Scientist: The target is a DUF2019 domain-containing protein from Bacillota.
Target sequence: MNKDMIELIEEFIENAIIHGKATYDGDYKRGNKAGDKLFEICQMMKENIGLAQNMLDILLCNDEPNVKIWACSIALDMGYKVIEVEKMLRKLSEMPEIGILGFDAKMILETMDKL
Starting binder sequence: SSKEKLLKVIEKAIELLENGDLDEIDDVIDELFEAFKEFIKDVASDLTREEYFELKEDARRAVGMLYWAGKGKDVDVDDAIKSLENIIEKYVDR

Computed backbone of the complex, before any changes:
Amino acid sequence: MNKDMIELIEEFIENAIIHGKATYDGDYKRGNKAGDKLFEICQMMKENIGLAQNMLDILLCNDEPNVKIWACSIALDMGYKVIEVEKMLRKLSEMPEIGILGFDAKMILETMDKL
Amino acid sequence: SSKEKLLKVIEKAIELLENGDLDEIDDVIDELFEAFKEFIKDVASDLTREEYFELKEDARRAVGMLYWAGKGKDVDVDDAIKSLENIIEKYVDR
């Protein structure tokens, strides 16, 4: 695994966990900052499809709901593993214990057909 | 139109934030979610994939700020209003 890719995966996971925890804690400023960093990583992934697919293969397996949600959104935008990702999002959207993250998953799922 | 519906719901959300009428925010969140869904579906073919992703993330951020305002958190009202106004400027008024 490329050292730059490992650092991006670690940064992605770290910020997705911060973003998710901030959502539960109501710390919207910290959450927005983490979201902006995640968006920067997403832009880099869109510029390099091979890197993005390698990262997604790892990120989609992460146990943290918000890591999965961000990874699923990117995978759908890229048309990568769409059937599997739709299934993951459906499960996440039906999990009441993840709260507002379920709304995030629902939004992604309900807008995916426009691609 | 979905554009007009989204604008009306955003204006309703801003009014609630400005007036401190936080008890009604849960209903507005549901209305806003449905309005974004319809708007995103209507404009998706006109957006690049990057713009489409950005729109979804901006919508999620705005809904999140309203969610926490409805939970009684000390949400910065000006930041929440700016988030909603940014969506109008970027996607509705284009």
């Amino acid at each position: 695994m490329n050292k730059d890719m490992i650092e991006l995966i670690e940064e992605f996971i770290e910020n997705a966990i911060i973003h998710g925890k901030a959502t539960y804690d109501g710390d919207y400023k910290r959450g927005n900052k983490a979201g902006d960093k995640l968006f920067e990583i997403c832009q880099m992934m869109k510029e390099n499809i091979g890197l993005a697919q390698n990262m997604l293969d790892i990120l989609l397996c992460n146990d943290e709901p918000n890591v999965k949600i961000w990874a699923c959104s990117i995978a759908l935008d890229m048309g990568y593993k769409v059937i599997e990702v739709e299934k993951m999002l459906r499960k996440l959207s039906e999990m009441p214990e993840i709260g507002i993250l379920g709304f995030d998953a629902k939004m992604i799922l309900e807008t995916m057909d426009k691609l | 139109s979905s554009k007009e519906k989204l604008l009306k719901v955003i204006e309703k959300a801003i009014e609630l934030l400005e007036n401190g009428d936080l008890d009604e925010i849960d209903d507005v969140i549901d209305e806003l979610f449905e309005a974004f869904k319809e708007f995103i579906k209507d404009v998706a073919s006109d957006l690049t994939r990057e713009e489409y992703f950005e729109l979804k993330e901006d919508a999620r951020r705005a809904v999140g700020m309203l969610y926490w305002a409805g939970k009684g958190k000390d949400v910065d009202v000006d930041d929440a209003i700016k988030s909603l106004e940014n969506i109008i400027e970027k996607y509705v008024d284009r």
Everything said here about structure or binding comes from computed predictions; none of it has been measured.

Scientist: The first variant is D42E/E54P, made on the starting design. Asp42, in the binder's second helix, has no steady contact with the target. Glu54, in the third helix, rests against the target's Phe39. What happens?

Colleague: The predicted effect is negative, so the starting design remains the parent. Neither new residue settles into a reliable position, so there are no new contacts to describe. Proline fits poorly inside a helix, which may be the cause, whereas Asp to Glu keeps the charge and is a mild change. The two mutations come together, though, so this stays an inference.

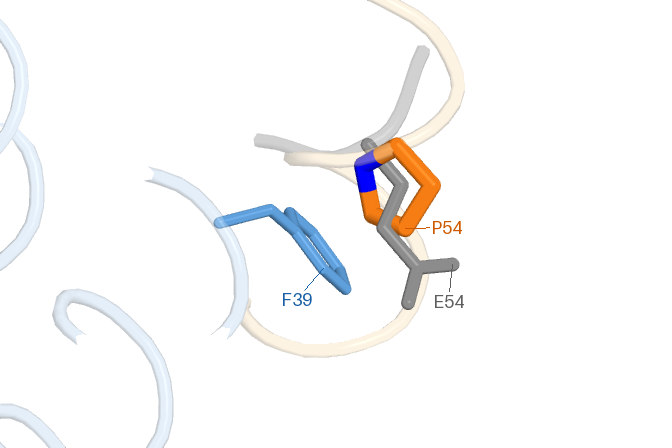
Close-up of E54P, with the old side chain in gray, the new one in orange and the target's Phe39 in blue. Only one of the repeated predictions is pictured each time, with dashes for its possible hydrogen bonds; a bond that most other predictions lack is treated as absent in the text.

Scientist: Next is Y52R, also in the third helix. In the parent, the Tyr52 side chain hydrogen-bonds to the backbone of the target's Thr111. Does arginine do as well there?

Colleague: The variant scores about level with the parent, which is kept. Arg52 makes no steady contact with the target, so the hydrogen bond to Thr111 disappears at no visible cost. That bond probably contributes little to the predicted binding.

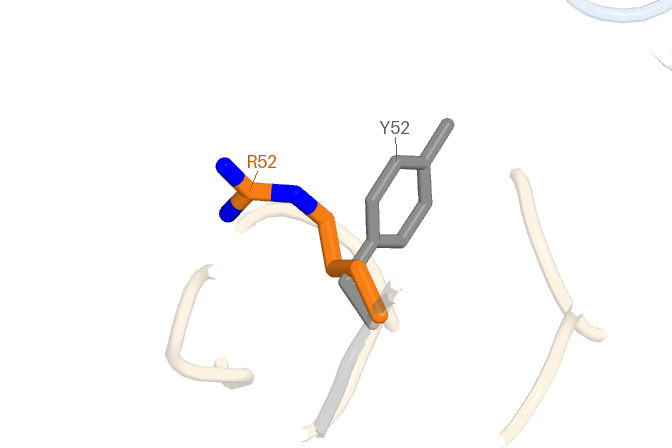
Close-up of Y52R, with the old binder laid onto the new pose and no target residue close enough to be drawn.

Scientist: Then G64H, further along the same helix. Gly64 has no side chain to offer and only grazes the target's Ile100. What does histidine change?

Colleague: This variant scores above the parent and replaces it. His64 lies against the target's Ile100 and Asp104 and hydrogen-bonds to Asp104. Elsewhere, the binder's Arg61 gains a hydrogen bond to the backbone of the target's Asn32, while Lys41 loses its contact with the target's Lys114. The likely reason is that a polar ring gives the binder something to place beside an acidic residue, where glycine has nothing.

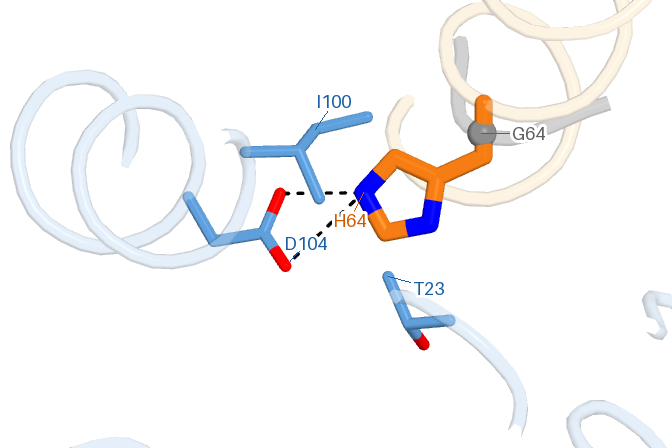
Close-up of G64H, with the target's Thr23, Ile100 and Asp104.

Scientist: With His64 in the parent, R61Y comes next. Arg61 forms a salt bridge with the target's Asp36, lies against Asn32 and hydrogen-bonds to the Asn32 backbone. What if it becomes tyrosine?

Colleague: The predicted effect is negative, and the parent stays. Tyr61 sits against the target's Tyr28 instead, and the whole binder shifts in its pose. Among the knock-on changes, Arg49 loses its hydrogen bond to the backbone of the target's Asp77 and ends up near Lys46, a residue of the same charge. Tyrosine has no positive charge to pair with Asp36, which probably accounts for at least part of the drop.

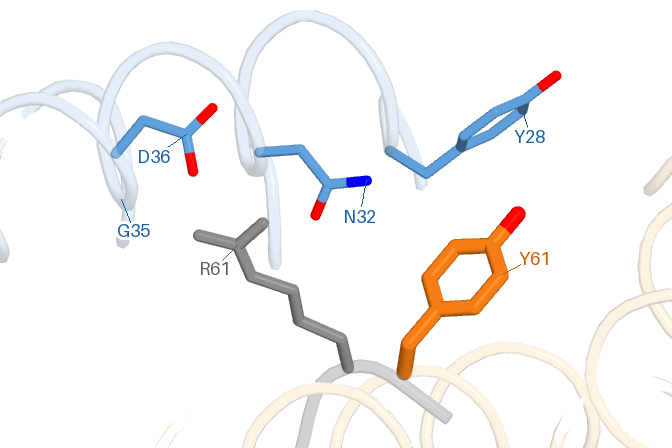
Close-up of R61Y, with the target's Tyr28, Asn32, Gly35 and Asp36.

Scientist: Back to position 52 with Y52A. Tyr52 still bonds to the Thr111 backbone in the parent, and alanine removes nearly the whole side chain. Does that matter?

Colleague: Hardly at all: the prediction is neutral, and the parent is unchanged. Ala52 has no steady contact with the target, while the binder's neighboring Phe53 picks up contact with the target's Trp70. Arginine and alanine have little in common, yet both are tolerated here, so the position seems to carry little of the predicted binding.

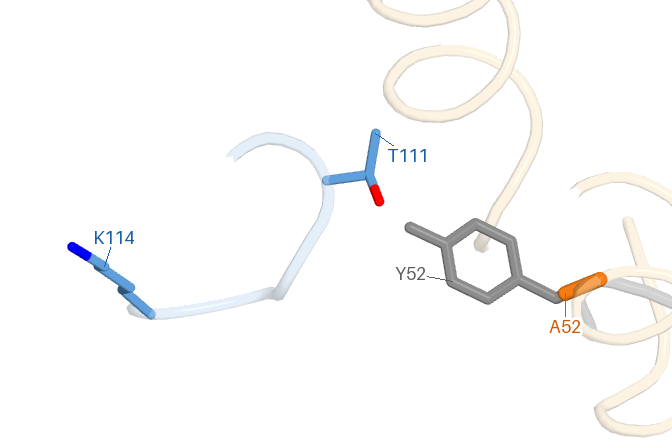
Close-up of Y52A, with the target's Thr111 and Lys114.

Scientist: K56E/V63A changes two more residues of the third helix. Lys56 hydrogen-bonds to the target's Thr111, and Val63 sits against the target's Phe103. How does the pair fare?

Colleague: It scores below the parent, so neither mutation is kept. Glu56 still hydrogen-bonds to Thr111. Ala63 loses Phe103 and only skims Ile100. The smaller side chain covers less of the target's greasy surface, which may explain the drop, but the charge reversal at 56 can't be ruled out because the two were changed together.

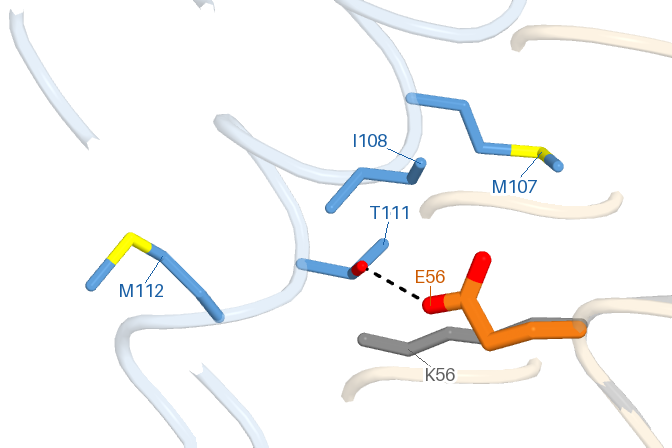
Close-up of K56E, with the target's Met107, Ile108, Thr111 and Met112.

Scientist: K73F moves to the loop after the third helix. Lys73 makes only slight contact with the target's Asp25. What does a phenylalanine do there?

Colleague: The predicted effect is positive, and large. The variant becomes the parent. Phe73 lies against the target's Asp25 and Gly26. Nearby, the binder's Trp68 moves its hydrogen bond from the backbone of the target's Thr23 to that of Ala22 and rests against Ala22 as well, while Phe53 gains contact with Asp77. A broad aromatic ring probably covers this stretch better than a flexible lysine, though the contacts alone don't fully explain so large a gain.

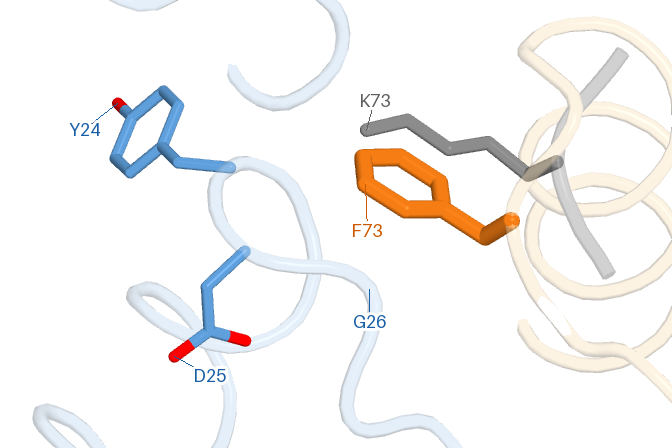
Close-up of K73F, with the target's Tyr24, Asp25 and Gly26.

Scientist: On that parent, the next variant is E57H/V63Y, both in the third helix. Glu57 lies against the target's Phe39 and Trp70, and Val63 has only a light touch on Ile100. Better or worse?

Colleague: It scores above the parent, and both mutations are carried forward. His57 rests against the target's Gly35 and Phe39 and hydrogen-bonds to Asp36. Tyr63 lies against Ile100 and Asp104 and hydrogen-bonds to Asp104. The binder's Arg60 gives up its salt bridge with Asp104. Replacing an acid near Asp36 and adding a larger ring with a polar group near Asp104 both look favorable, but nothing here separates their shares.

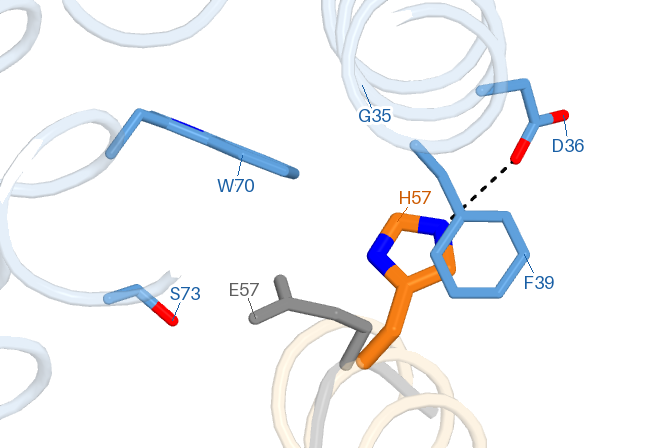
Close-up of E57H, with the target's Gly35, Asp36, Phe39, Trp70 and Ser73.

Scientist: K37Y/E54Y puts in two tyrosines. Lys37, in the second helix, lies against the target's Met107 and Glu110 and forms a salt bridge with Glu110. Glu54 sits against Phe39. Do the tyrosines help?

Colleague: No, the predicted effect is negative, and the parent stays. Tyr37 keeps its contact with Met107 and Glu110 but not the salt bridge, and Tyr54 still sits against Phe39. The binder's Trp68 loses its contact with the target's Gly26. Most of the local contact survives, so the contacts don't clearly explain the drop, and neither tyrosine can be singled out.

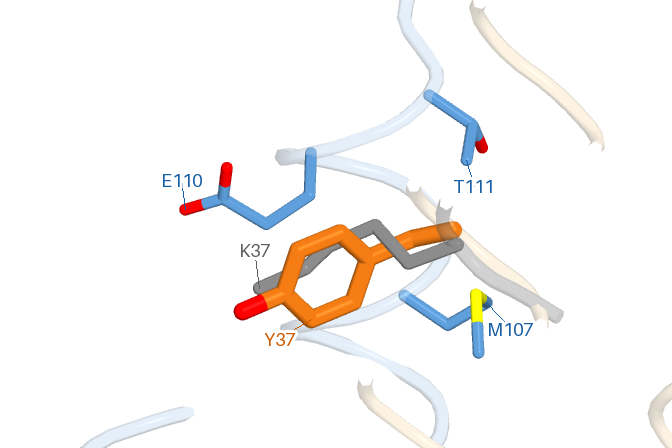
Close-up of K37Y, with the target's Met107, Glu110 and Thr111.

Scientist: D30R/Y63K follows. Asp30, in the second helix, only grazes the target's Phe103. Tyr63 now rests against Ile100 and Asp104, with a hydrogen bond to Asp104. Can two positive charges do better?

Colleague: The variant scores below the parent, which is kept. Lys63 forms a salt bridge with Asp104 but no longer lies against Ile100, and Arg30 has no steady contact. Further off, the binder's Phe33 loses Phe103, and Arg49 loses a salt bridge with Asp77. Lysine supplies charge without the tyrosine's aromatic surface, a plausible reason for the drop, though the change at 30 may share the blame.

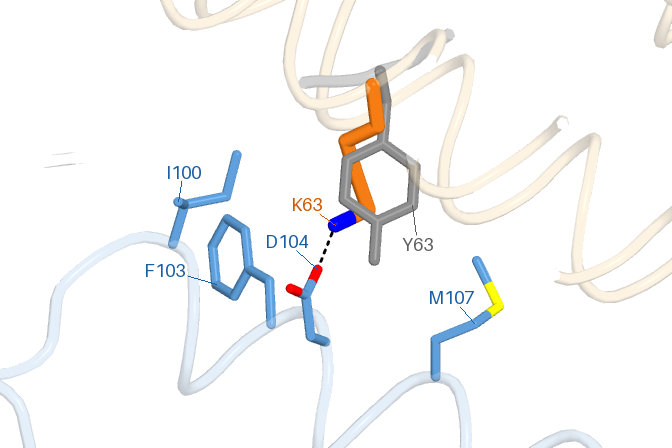
Close-up of Y63K, with the target's Ile100, Phe103, Asp104 and Met107.

Scientist: I25M/I29F is next, in the second helix. Neither isoleucine has a steady contact with the target. Is there anything to gain?

Colleague: There is: the predicted effect is positive, and the variant becomes the parent with both mutations. Phe29 now lies against the target's Ile100 and Phe103, while Met25 still makes no steady contact. The larger aromatic side chain probably adds greasy contact that isoleucine doesn't provide. Phe29 is the likelier contributor, but the two were never tried apart.

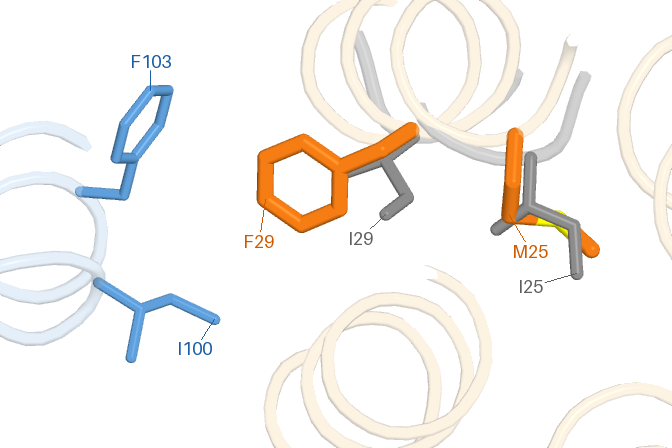
Close-up of I29F and I25M, with the target's Ile100 and Phe103.

Scientist: Y67N, in the third helix, swaps an aromatic for a small polar residue. Tyr67 rests against the target's Ile100. Is the ring needed?

Colleague: Apparently not. The variant scores about the same as the parent, which stays. Asn67 still touches Ile100, which fits the flat result. Arg61 loses its hydrogen bond to the Asn32 backbone, without a clear penalty overall.

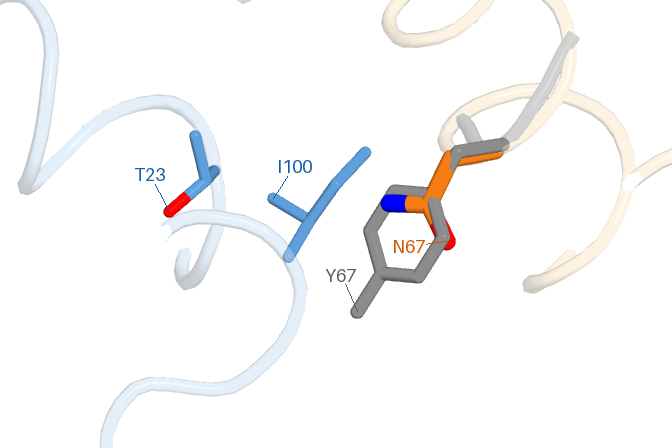
Close-up of Y67N, with the target's Thr23 and Ile100.

Scientist: D76Y returns to the loop after the third helix. Asp76 meets the target through its own backbone, which hydrogen-bonds to Tyr28. Does the side chain matter, then?

Colleague: The prediction says it does: the variant scores far below the parent, which is kept. Tyr76 lies against Tyr28, but the backbone hydrogen bond is gone. The binder's Val75 also loses Tyr28, and Trp68 loses Asn32. A bulky ring may not fit in this loop without disturbing its neighbors, so one new aromatic contact doesn't make up for the losses.

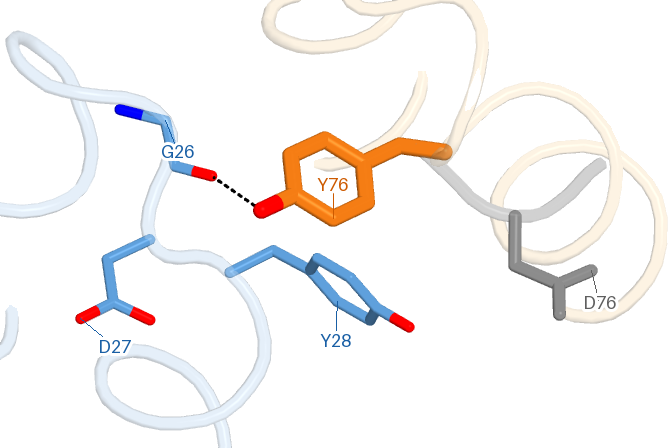
Close-up of D76Y, with the target's Gly26, Asp27 and Tyr28.

Scientist: D30N revisits position 30 on its own. Asp30 still only grazes Phe103, and asparagine is about the same size without the charge. Any difference?

Colleague: None to speak of; the prediction is neutral, and the parent stays. Asn30 grazes Phe103 just as the aspartate does. The negative charge seems unimportant here, as might be expected beside a greasy residue.

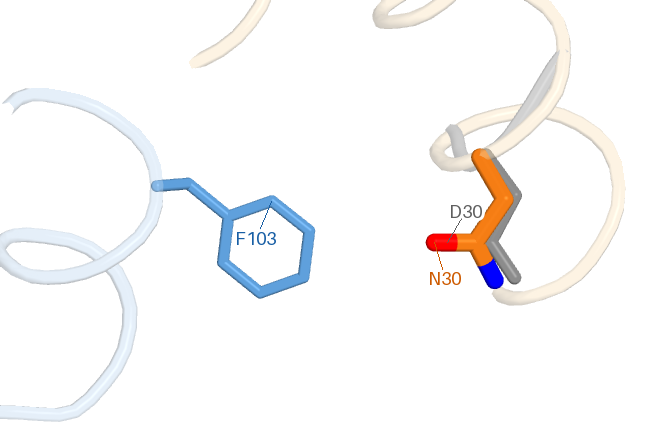
Close-up of D30N, with the target's Phe103.

Scientist: K41W places a large aromatic in the second helix. Lys41 makes slight contact with the target's Glu110 and Thr111. Does tryptophan improve on it?

Colleague: The variant scores level with the parent, so the lysine stays. Trp41 does make fuller contact, lying against Thr111 and Lys114. That extra contact brings no predicted gain, and the contacts don't show why.

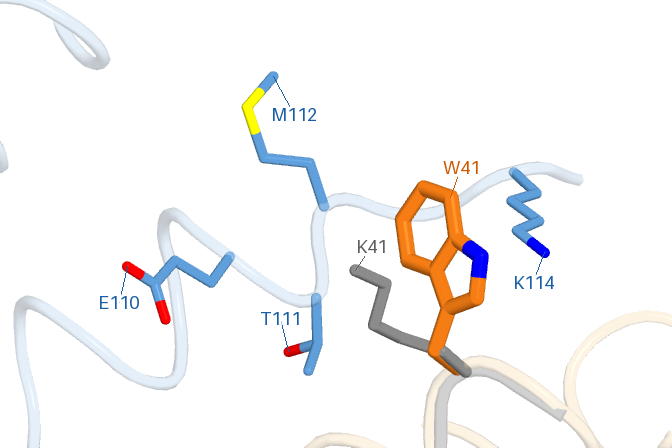
Close-up of K41W, with the target's Glu110, Thr111, Met112 and Lys114.

Scientist: K37M tests position 37 alone. Lys37 lies against Met107 and Glu110 and has its salt bridge with Glu110. Can methionine stand in?

Colleague: It can, as far as the prediction goes: there is no real change, and the parent stays. Met37 keeps the contact with Met107 and Glu110 but loses the salt bridge. Lys41 moves against Glu110, and Tyr63 reaches Met107. The salt bridge is therefore probably not essential, and its loss alone is a weak explanation for the drop with K37Y/E54Y.

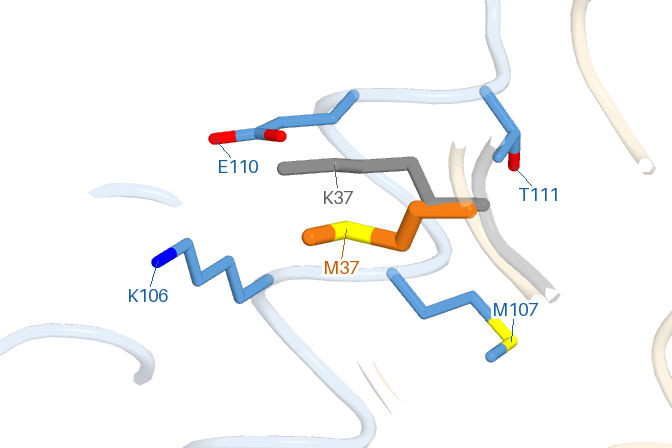
Close-up of K37M, with the target's Lys106, Met107, Glu110 and Thr111.

Scientist: So which design finishes best, and what does it carry?

Colleague: The best is the parent from I25M/I29F, which also holds G64H, K73F and E57H/V63Y. It scores far above the starting design, and its interface is predicted with confidence.
Final binder sequence: SSKEKLLKVIEKAIELLENGDLDEMDDVFDELFEAFKEFIKDVASDLTREEYFELKHDARRAYHMLYWAGKGFDVDVDDAIKSLENIIEKYVDR

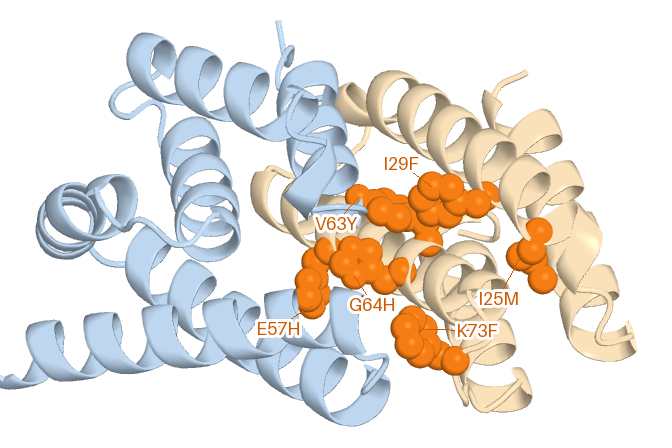
The whole final complex, with the target in pale blue, the binder in pale orange and the side chains that differ from the start as orange spheres.

Scientist: What does this target want from a binder?

Colleague: The predictions favor aromatic side chains that also suit the target's acidic residues. Around the target's Ile100, Phe103 and Asp104, they favor Phe29, Tyr63 and His64: greasy surface, with polar groups near Asp104. At 63, alanine and lysine both appear in variants that score lower, though each has a partner mutation. Near Asp36, keep the positive charge of Arg61; His57 looks suitable too, with its credit shared with Tyr63. In the loop, Phe73 against Asp25 and Gly26 accompanies the largest single gain, while Asp76 is best left alone, since tyrosine there is strongly unfavorable.

Other positions are forgiving. Position 52 accepts arginine or alanine, 67 accepts asparagine, 30 accepts asparagine, 41 accepts tryptophan and 37 accepts methionine, all with little predicted change. Avoid proline within the third helix, and be wary of tyrosine at 54, though both cautions rest on paired mutations. Above all, don't judge a mutation by its new contacts alone: Trp41 and Tyr76 both gain some, and neither improves the prediction.